# Reading a minibinder interface on an Entamoeba calcium-binding protein

A methionine sat at the end of a target helix, just where the chain turned into a loop, offering both a flexible nonpolar side chain and polar backbone atoms. It belonged to a putative calcium-binding protein from Entamoeba, in a site lined with leucines, isoleucines and phenylalanines. A 66-residue minibinder lay against this surface with its first and third helices.

Target sequence: MPEDKPQGKTIEEFFAEIDLDNDGSVNADEYFSGVKMWRKDITDDDKPSQTLLFHLADLNDDGEIDIRQFARLIAILNRGFGKDIKSVFTAVFRLLDIKDQGKIGAPELERLLKKMGLQIESDDIEGFMDQVDQDLDGFITLKEFLAHFVKEPKDGQ

Starting binder sequence: QSEEEEEREMLRRLLGEAMFYIAFGKAYMSEEERRELIEEIREMKRKVKNPRVKRILQLIIEALEQ

This is the structural model for those sequences.
């Protein structure tokens, strides 16, 4: 089944519409404007999370993504549909897990923390890993990742 | 033993709330809620003994104050 598409367009057609200068890539503003057209449930309140997702997809750190990175980001959003915290951080994890191994290491966590604005130095990441990596293999599973980023509901509900 | 487990669980909760706010910003949490979170993190920072954990909490406070 094809994924939900705005107005029946393919991913390629959609990308071409938001690539305003037709140079094969889109910046964060073009992306966010476009994804709001694609997903009617995405509003301006979602800009911080969508901007984070965009920058995680931007593997070259040059402020733009090409159609392959765009398609990957859209596919990940479709797997984690919804605006709830767990869905967003699942998408974050999947973007970091480039090899799709179900786990991320210290370099991937460092990348996330820097993209979130923490002024992280090389020594700091060890402290974060010590708090998360329960089996001491140097990797964080999706379950461990979500346990540190998703607020637990209060007792009684 | 029990005290150490409670400290770790509290730290886990505070890290999750802080990272969530950093990721979603003002769209999710009011300025009053942000200030309350910062104060809670400062209190935890005063209580923890591990200097690497104190450093992590300080980095989070700085990000939240931006």
């Amino acid at each position: 089944m094809p994924e939900d598409k705005p107005q029946g367009k393919t991913i390629e057609e959609f990308f071409a519409e938001i690539d305003l200068d037709n140079d094969g890539s889109v910046n964060a503003d073009e992306y966010f404007s476009g994804v709001k057209m694609w997903r009617k449930d995405i509003t301006d309140d979602d800009k911080p999370s969508q901007t984070l997702l965009f920058h995680l997809a931007d593997l070259n750190d040059d402020g733009e993504i090409d159609i392959r990175q765009f398609a990957r980001l859209i596919a990940i959003l479709n797997r984690g549909f919804g605006k709830d915290i767990k869905s967003v951080f699942t998408a974050v994890f999947r973007l970091l897990d480039i090899k799709d191994q179900g786990k991320i290491g210290a370099p991937e966590l460092e990348r996330l923390l820097k993209k979130m604005g923490l002024q992280i130095e090389s020594d700091d990441i060890e402290g974060f890993m010590d708090q998360v990596d329960q089996d001491l293999d140097g990797f964080i599973t999706l379950k461990e990742f979500l346990a540190h980023f998703v607020k637990e509901p209060k007792d009684g509900q | 033993q029990s005290e150490e487990e409670e400290e770790r669980e509290m730290l886990r909760r505070l890290l999750g709330e802080a990272m969530f706010y950093i990721a979603f910003g003002k769209a999710y949490m009011s300025e009053e809620e942000r200030r309350e979170l910062i104060e809670e993190i400062r209190e935890m920072k005063r209580k923890v003994k591990n200097p690497r954990v104190k450093r992590i909490l300080q980095l989070i406070i700085e990000a939240l104050e931006q």

Every structure and every mutation's effect was inferred from computer predictions, and none was measured. Each candidate was made from the best design so far and compared with it.

## Helix 1 and the nonpolar face of the target

The first candidate combined F20M, F24Y and A27R. On binder helix 1, Phe20 had rested against target Ile85, and Phe24 against Ser49, Val88 and Phe89, while Ala27, in the following loop, had no consistent partner. Predicted affinity stayed about level, and the mutations were not kept.

Met20 touched target Ile85 and Phe89, and Tyr24 touched Ile85 and Val88. Arg27 formed a hydrogen bond to the backbone of target Asp45 and a salt bridge with Asp46. Attractive new contacts thus brought no net gain, although opposing effects could have cancelled.

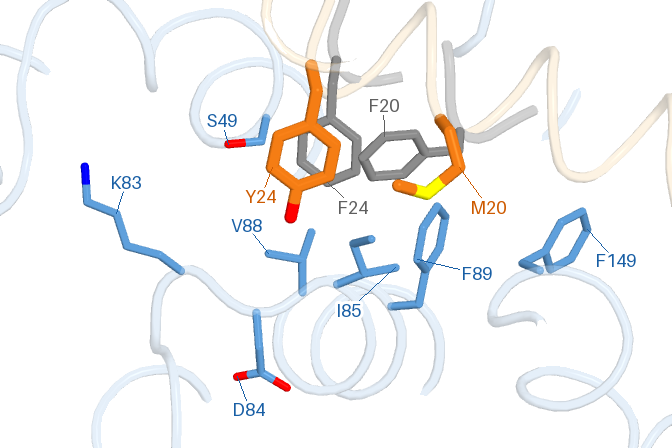
F24Y and F20M are shown near target Ile85, Val88 and Phe89, with old side chains in gray, new ones in orange and target residues in blue. These views use one predicted model apiece and draw its polar contacts as dashes; the description keeps to bonds found in a majority of the models.

Next came G16T, A23F and I56R together. Binder Gly16 had only grazed target His148 and Phe149, Ala23 had met Phe89, and Ile56, on helix 3, had lain against Gly127 and Phe128. This candidate underperformed in silico and was dropped. No reliable bound arrangement emerged. Crowding by a large ring at position 23 or burial of a charge at position 56 were plausible causes, but neither was tested alone.

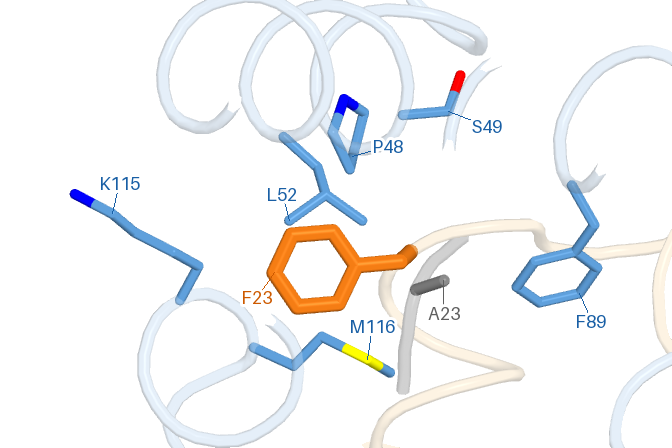
A23F is shown with target Pro48, Ser49, Leu52 and Phe89.

## Helix 1 beside target Met116 and Phe149

The mutation I22R replaced a binder isoleucine that had leaned on target Met116, the methionine at the helix end. The calculation favored it, and it became the best design so far. Arg22 still lay against Met116 and also hydrogen-bonded to its backbone. Elsewhere, binder Arg12 gained contact with target Gln131, and binder Phe20 with Phe89. Arginine probably suited this spot because its carbon stem could cover the methionine while its tip reached a carbonyl, a group often left unpaired where a helix ends.

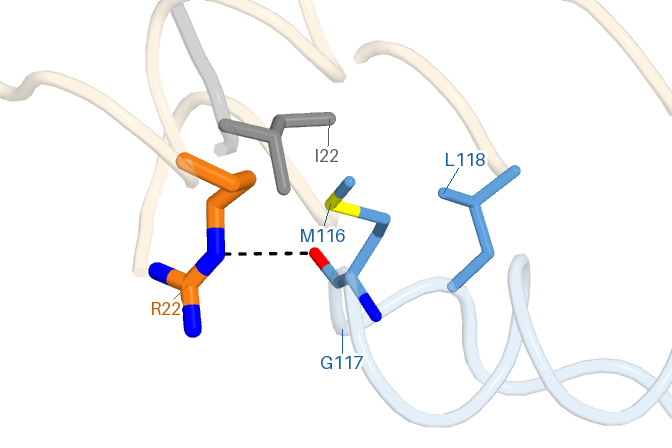
I22R is shown beside target Met116, Gly117 and Leu118.

With Arg22 in place, G16T was made alone, at a glycine that only brushed target Phe149. Predicted affinity rose sharply, and the mutation was carried forward. Thr16 formed a hydrogen bond to the backbone of Phe149. Binder Arg12 moved its backbone hydrogen bond from target Gln131 to His148, while binder Leu11 reached Phe128 and Met19 reached Leu113.

Threonine may have filled a gap, added a polar anchor and steadied a helix that glycine left flexible. The result also suggested that A23F or I56R had caused the earlier setback, though that candidate lacked Arg22.

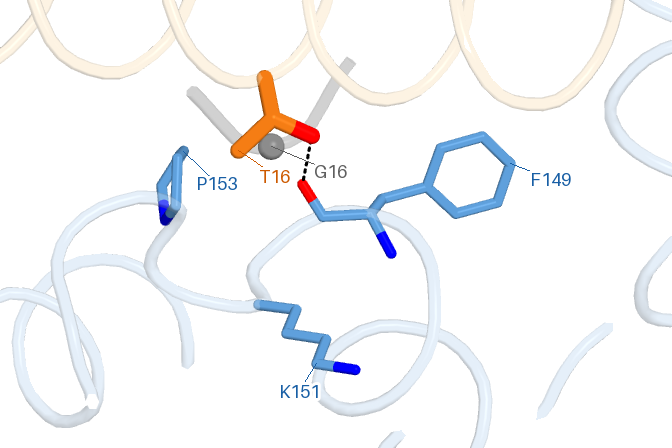
G16T is shown near target Phe149, Lys151 and Pro153.

## Around target Ile85 and the edges of the site

The following candidate carried R12M, F24V and L59E. Binder Arg12 had touched target His148 and bonded to its backbone, Phe24 had covered Ile85, Val88 and Phe89, and Leu59 had met Ile120. The combination was predicted to bind far worse and was discarded.

Met12 lay against target Phe128 and Val132, and Glu59 bonded to the backbone of Gln119, but Val24 merely skimmed Pro48 and Ser49. The Thr16 hydrogen bond also disappeared. Valine was probably too short to reach the nonpolar patch, although the loss could not be assigned to one mutation.

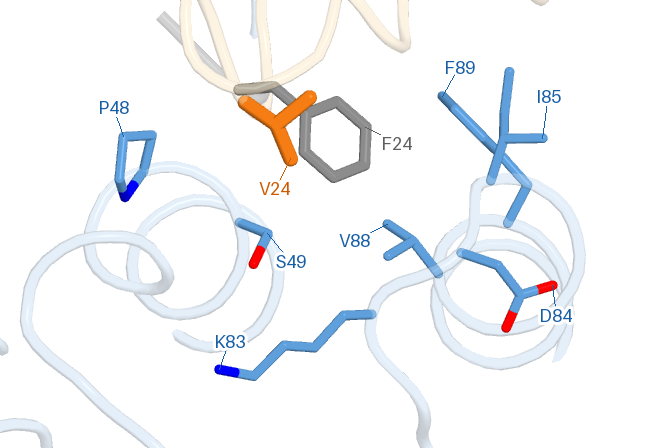
F24V is shown with target Pro48, Ser49, Ile85, Val88 and Phe89.

F20L exchanged a binder ring that had contacted target Ile85, Phe89, Val150 and Lys151. It was predicted to be harmless but offered no clear gain, so Phe20 stayed. Leu20 touched Ile85 and Phe149, and binder Met19 picked up Leu112 and Phe149, which perhaps made up for the smaller side chain. The backbone hydrogen bonds made by Arg12 and Thr16 both vanished at no evident cost, a warning against explaining the benefit of threonine by that bond alone.

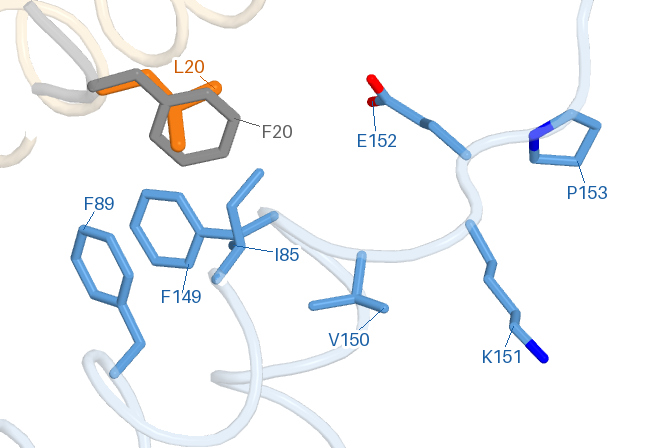
F20L is shown among target Ile85, Phe89, Phe149, Val150 and Lys151.

F24M altered the binder phenylalanine lying across target Ile85, Val88 and Phe89. Predicted affinity fell, and the candidate was set aside. Met24 retained Ile85 and Val88 but not Phe89, and Thr16 again lost its hydrogen bond. In this setting, a flexible chain apparently covered the patch less well than a broad, rigid ring.

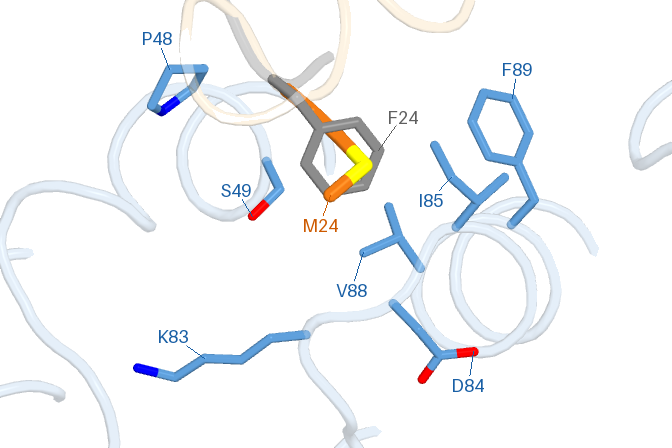
F24M is shown against target Ile85, Val88 and Phe89.

## The alanines facing target Leu118

On helix 1, A18L enlarged an alanine that had rested on Leu118 in the target's loop. The calculation strongly disfavored it, and Ala18 was retained. Leu18 still touched Leu118, but binder Leu15 lost that same partner, Met19 lost Leu113 while gaining Phe149, and Phe24 lost Phe89. The extra bulk seemed to act as a wedge, disturbing the fit along the helix.

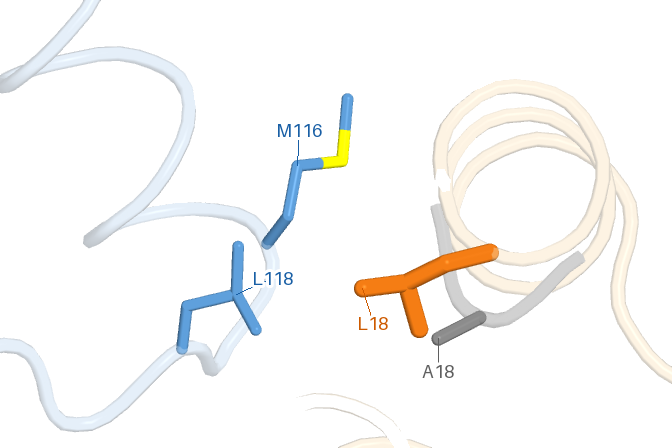
A18L is shown next to target Met116 and Leu118.

On helix 3, A63I changed another alanine in contact with target Leu118. This mutation was predicted to be very harmful and was not adopted. The binder could not be placed with confidence, so there were no new contacts to explain the result. A branched isoleucine may simply have needed more room than the loop allowed.

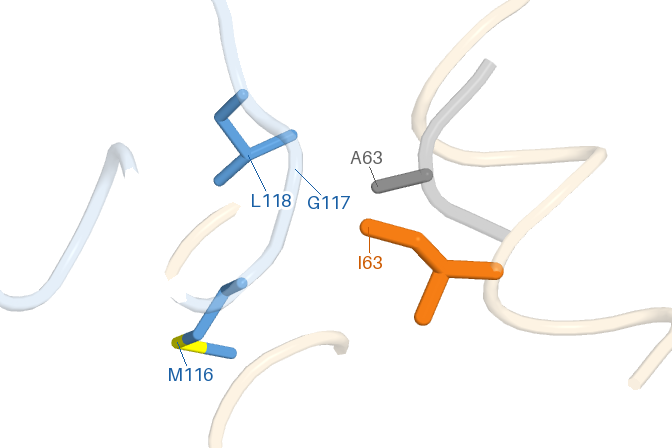
A63I is shown by target Met116, Gly117 and Leu118.

## Both ends of the helix 1 contact surface

R12Y, F20L and F24M were then made together. Binder Arg12 had engaged target His148; Phe20 had touched Ile85, Phe89, Val150 and Lys151; and Phe24 had covered Ile85, Val88 and Phe89. The candidate outperformed the best design so far in silico, and all three mutations joined Thr16 and Arg22.

Tyr12 lay along target Gly127, Phe128 and Gln131. Leu20 met Ile85, Phe89 and Phe149, and Met24 met Asp84, Ile85 and Val88. Binder Thr16 switched its hydrogen bond to His148, while Met19 gained Leu112 and Phe128. Alone, F20L had been neutral and F24M unfavorable, so either tyrosine outweighed them or the three together let the helix settle differently. No candidate isolated R12Y.

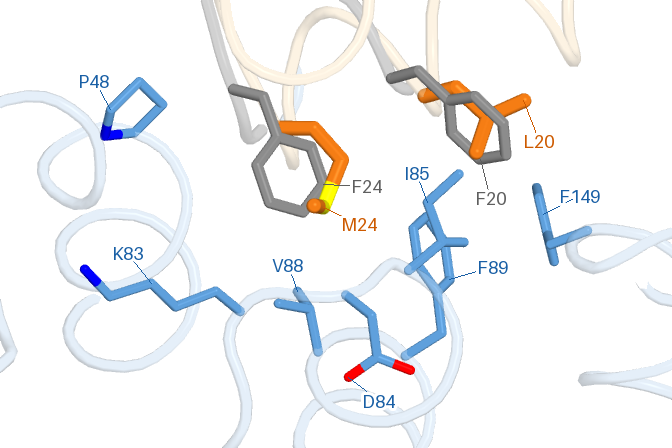
F24M and F20L are shown with target Asp84, Ile85, Val88, Phe89 and Phe149.

## The rim from target Gln119 to Gln131

Y12K replaced the binder tyrosine that lay on target Gly127, Phe128 and Gln131. Predicted binding was essentially unchanged, and Tyr12 remained. Lys12 contacted Gln131 and His148, presumably through its long carbon stem. An aromatic ring therefore seemed unnecessary here, which made it harder to credit the preceding gain to the tyrosine ring.

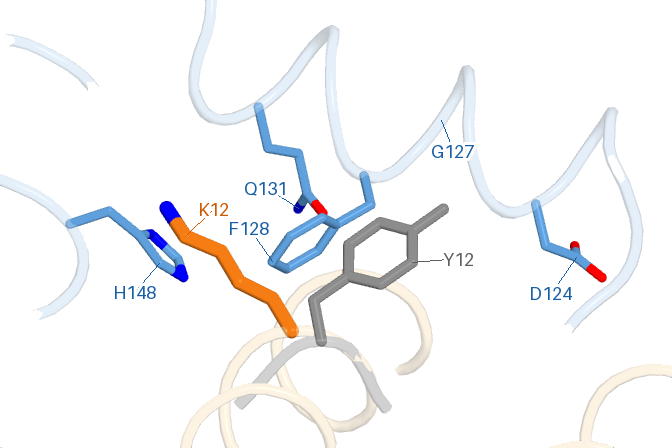
Y12K is shown near target Gly127, Phe128, Gln131 and His148.

L59Q put a polar amide on helix 3, where leucine had touched target Leu118 and Gln119. The calculation was indifferent, and Leu59 was kept. Gln59 hydrogen-bonded to the backbone of Gln119, and binder Arg55 gained a salt bridge with Glu121, but positions 18 and 59 both lost contact with Leu118. The polar gains may have roughly repaid the lost nonpolar contact.

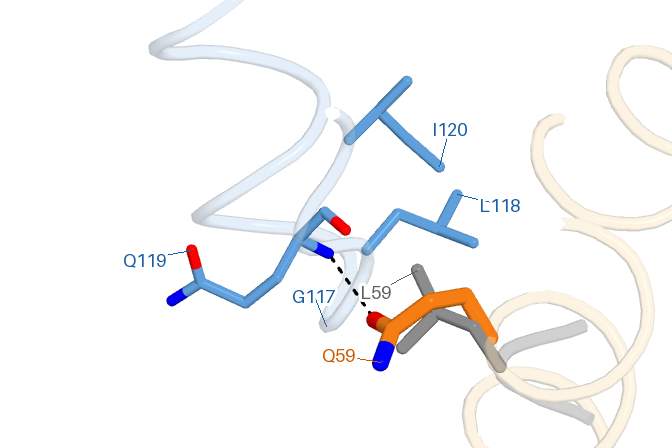
L59Q is shown alongside target Leu118, Gln119 and Ile120.

With Y12H, a smaller ring took the place of the tyrosine against target Gly127, Phe128 and Gln131. This candidate performed about equally in silico and was not carried forward. His12 kept the same partners and added a hydrogen bond to Gln131. Such a bond probably counted for little at the rim, where water could satisfy the same groups.

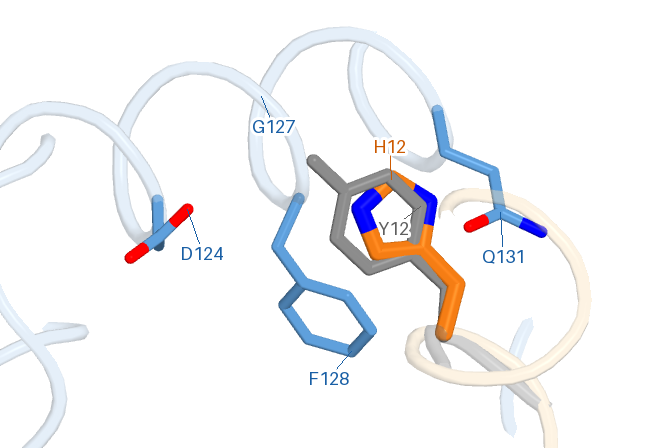
Y12H is shown with target Gly127, Phe128 and Gln131.

## Helix 1 from target Met116 across to Val88

R22I restored the original isoleucine where binder Arg22 had lain on target Met116 and bonded to its backbone. Predicted affinity fell steeply, so arginine stayed. Ile22 still touched Met116, but the hydrogen bond was gone, the binder shifted on the target, and Ala18 lost Leu118. Together with the earlier I22R result, this suggested that arginine helped to hold the helix in position as nonpolar contact alone could not.

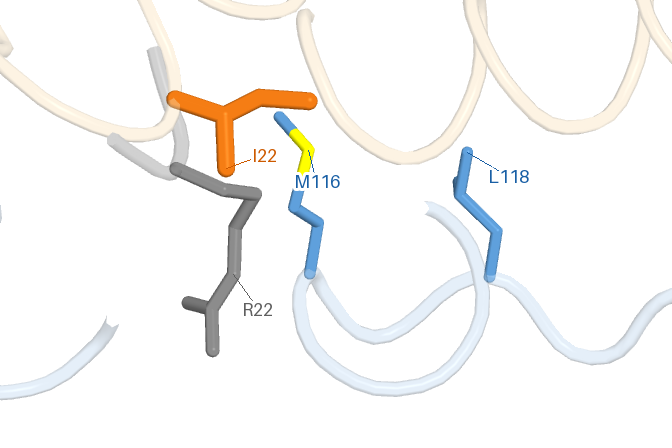
R22I is shown beside target Met116 and Leu118.

M19H changed a binder methionine nestled among target Leu112, Leu113, Met116, Phe128 and Phe149. The candidate was predicted to bind much worse and was rejected. It yielded no trustworthy complex. Histidine's rigid, polar ring probably could neither follow the shape of this oily pocket nor find partners for its nitrogens there.

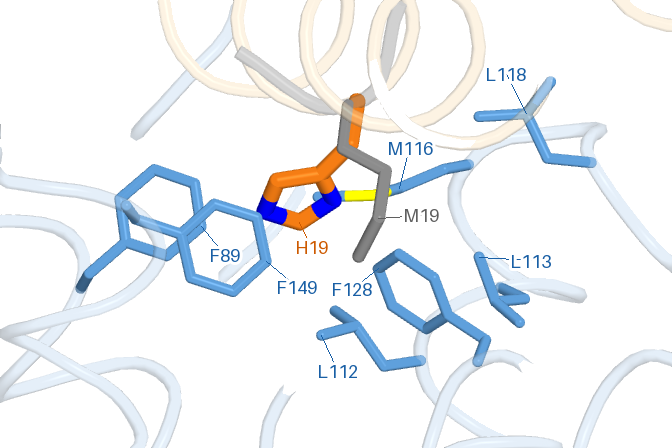
M19H is laid onto the earlier design's pose, among target Leu112, Leu113, Met116, Phe128 and Phe149.

M24N replaced the binder methionine touching target Asp84, Ile85 and Val88. It was heavily disfavored by the calculation, and Met24 was retained. The binder's placement was too uncertain for contacts to be read. A short, polar asparagine was likely a poor cover for Ile85 and Val88, in keeping with the larger, mostly nonpolar residues that had reached them before.

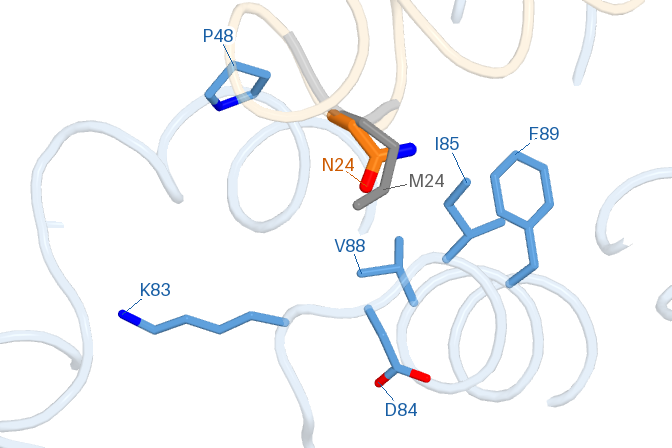
M24N is laid onto the earlier design's pose, near target Asp84, Ile85 and Val88.

## The whole interface

The best design overall carried R12Y, G16T, F20L, I22R and F24M. It far outperformed the starting design in silico, and its interface was predicted with confidence.

Final binder sequence: QSEEEEEREMLYRLLTEAMLYRAMGKAYMSEEERRELIEEIREMKRKVKNPRVKRILQLIIEALEQ

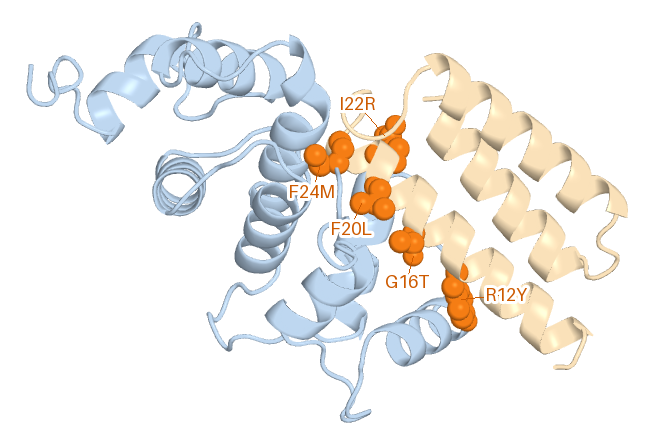
The whole final complex is shown with the target in pale blue, the binder in pale orange and the side chains that differ from the start as orange spheres.

The predictions favored a binder whose first helix carried most of the interface. They preferred a flexible, nonpolar Met19 in the pocket between target Leu113 and Phe149, flanked by Thr16 near His148 and Phe149 and by Arg22 reaching the backbone of Met116. The target patch around Ile85 suited sizeable nonpolar side chains: phenylalanine or leucine at binder position 20, and phenylalanine at 24, or methionine there when accompanied by Tyr12 and Leu20.

At the rim, binder position 12 accepted tyrosine, lysine or histidine, and position 59 accepted leucine or glutamine, with no predicted reward for extra hydrogen bonds. The calculations argued against bulky replacements for binder Ala18 and Ala63 beside target Leu118, against polar residues such as histidine at 19 or asparagine at 24, and against giving up the arginine at 22.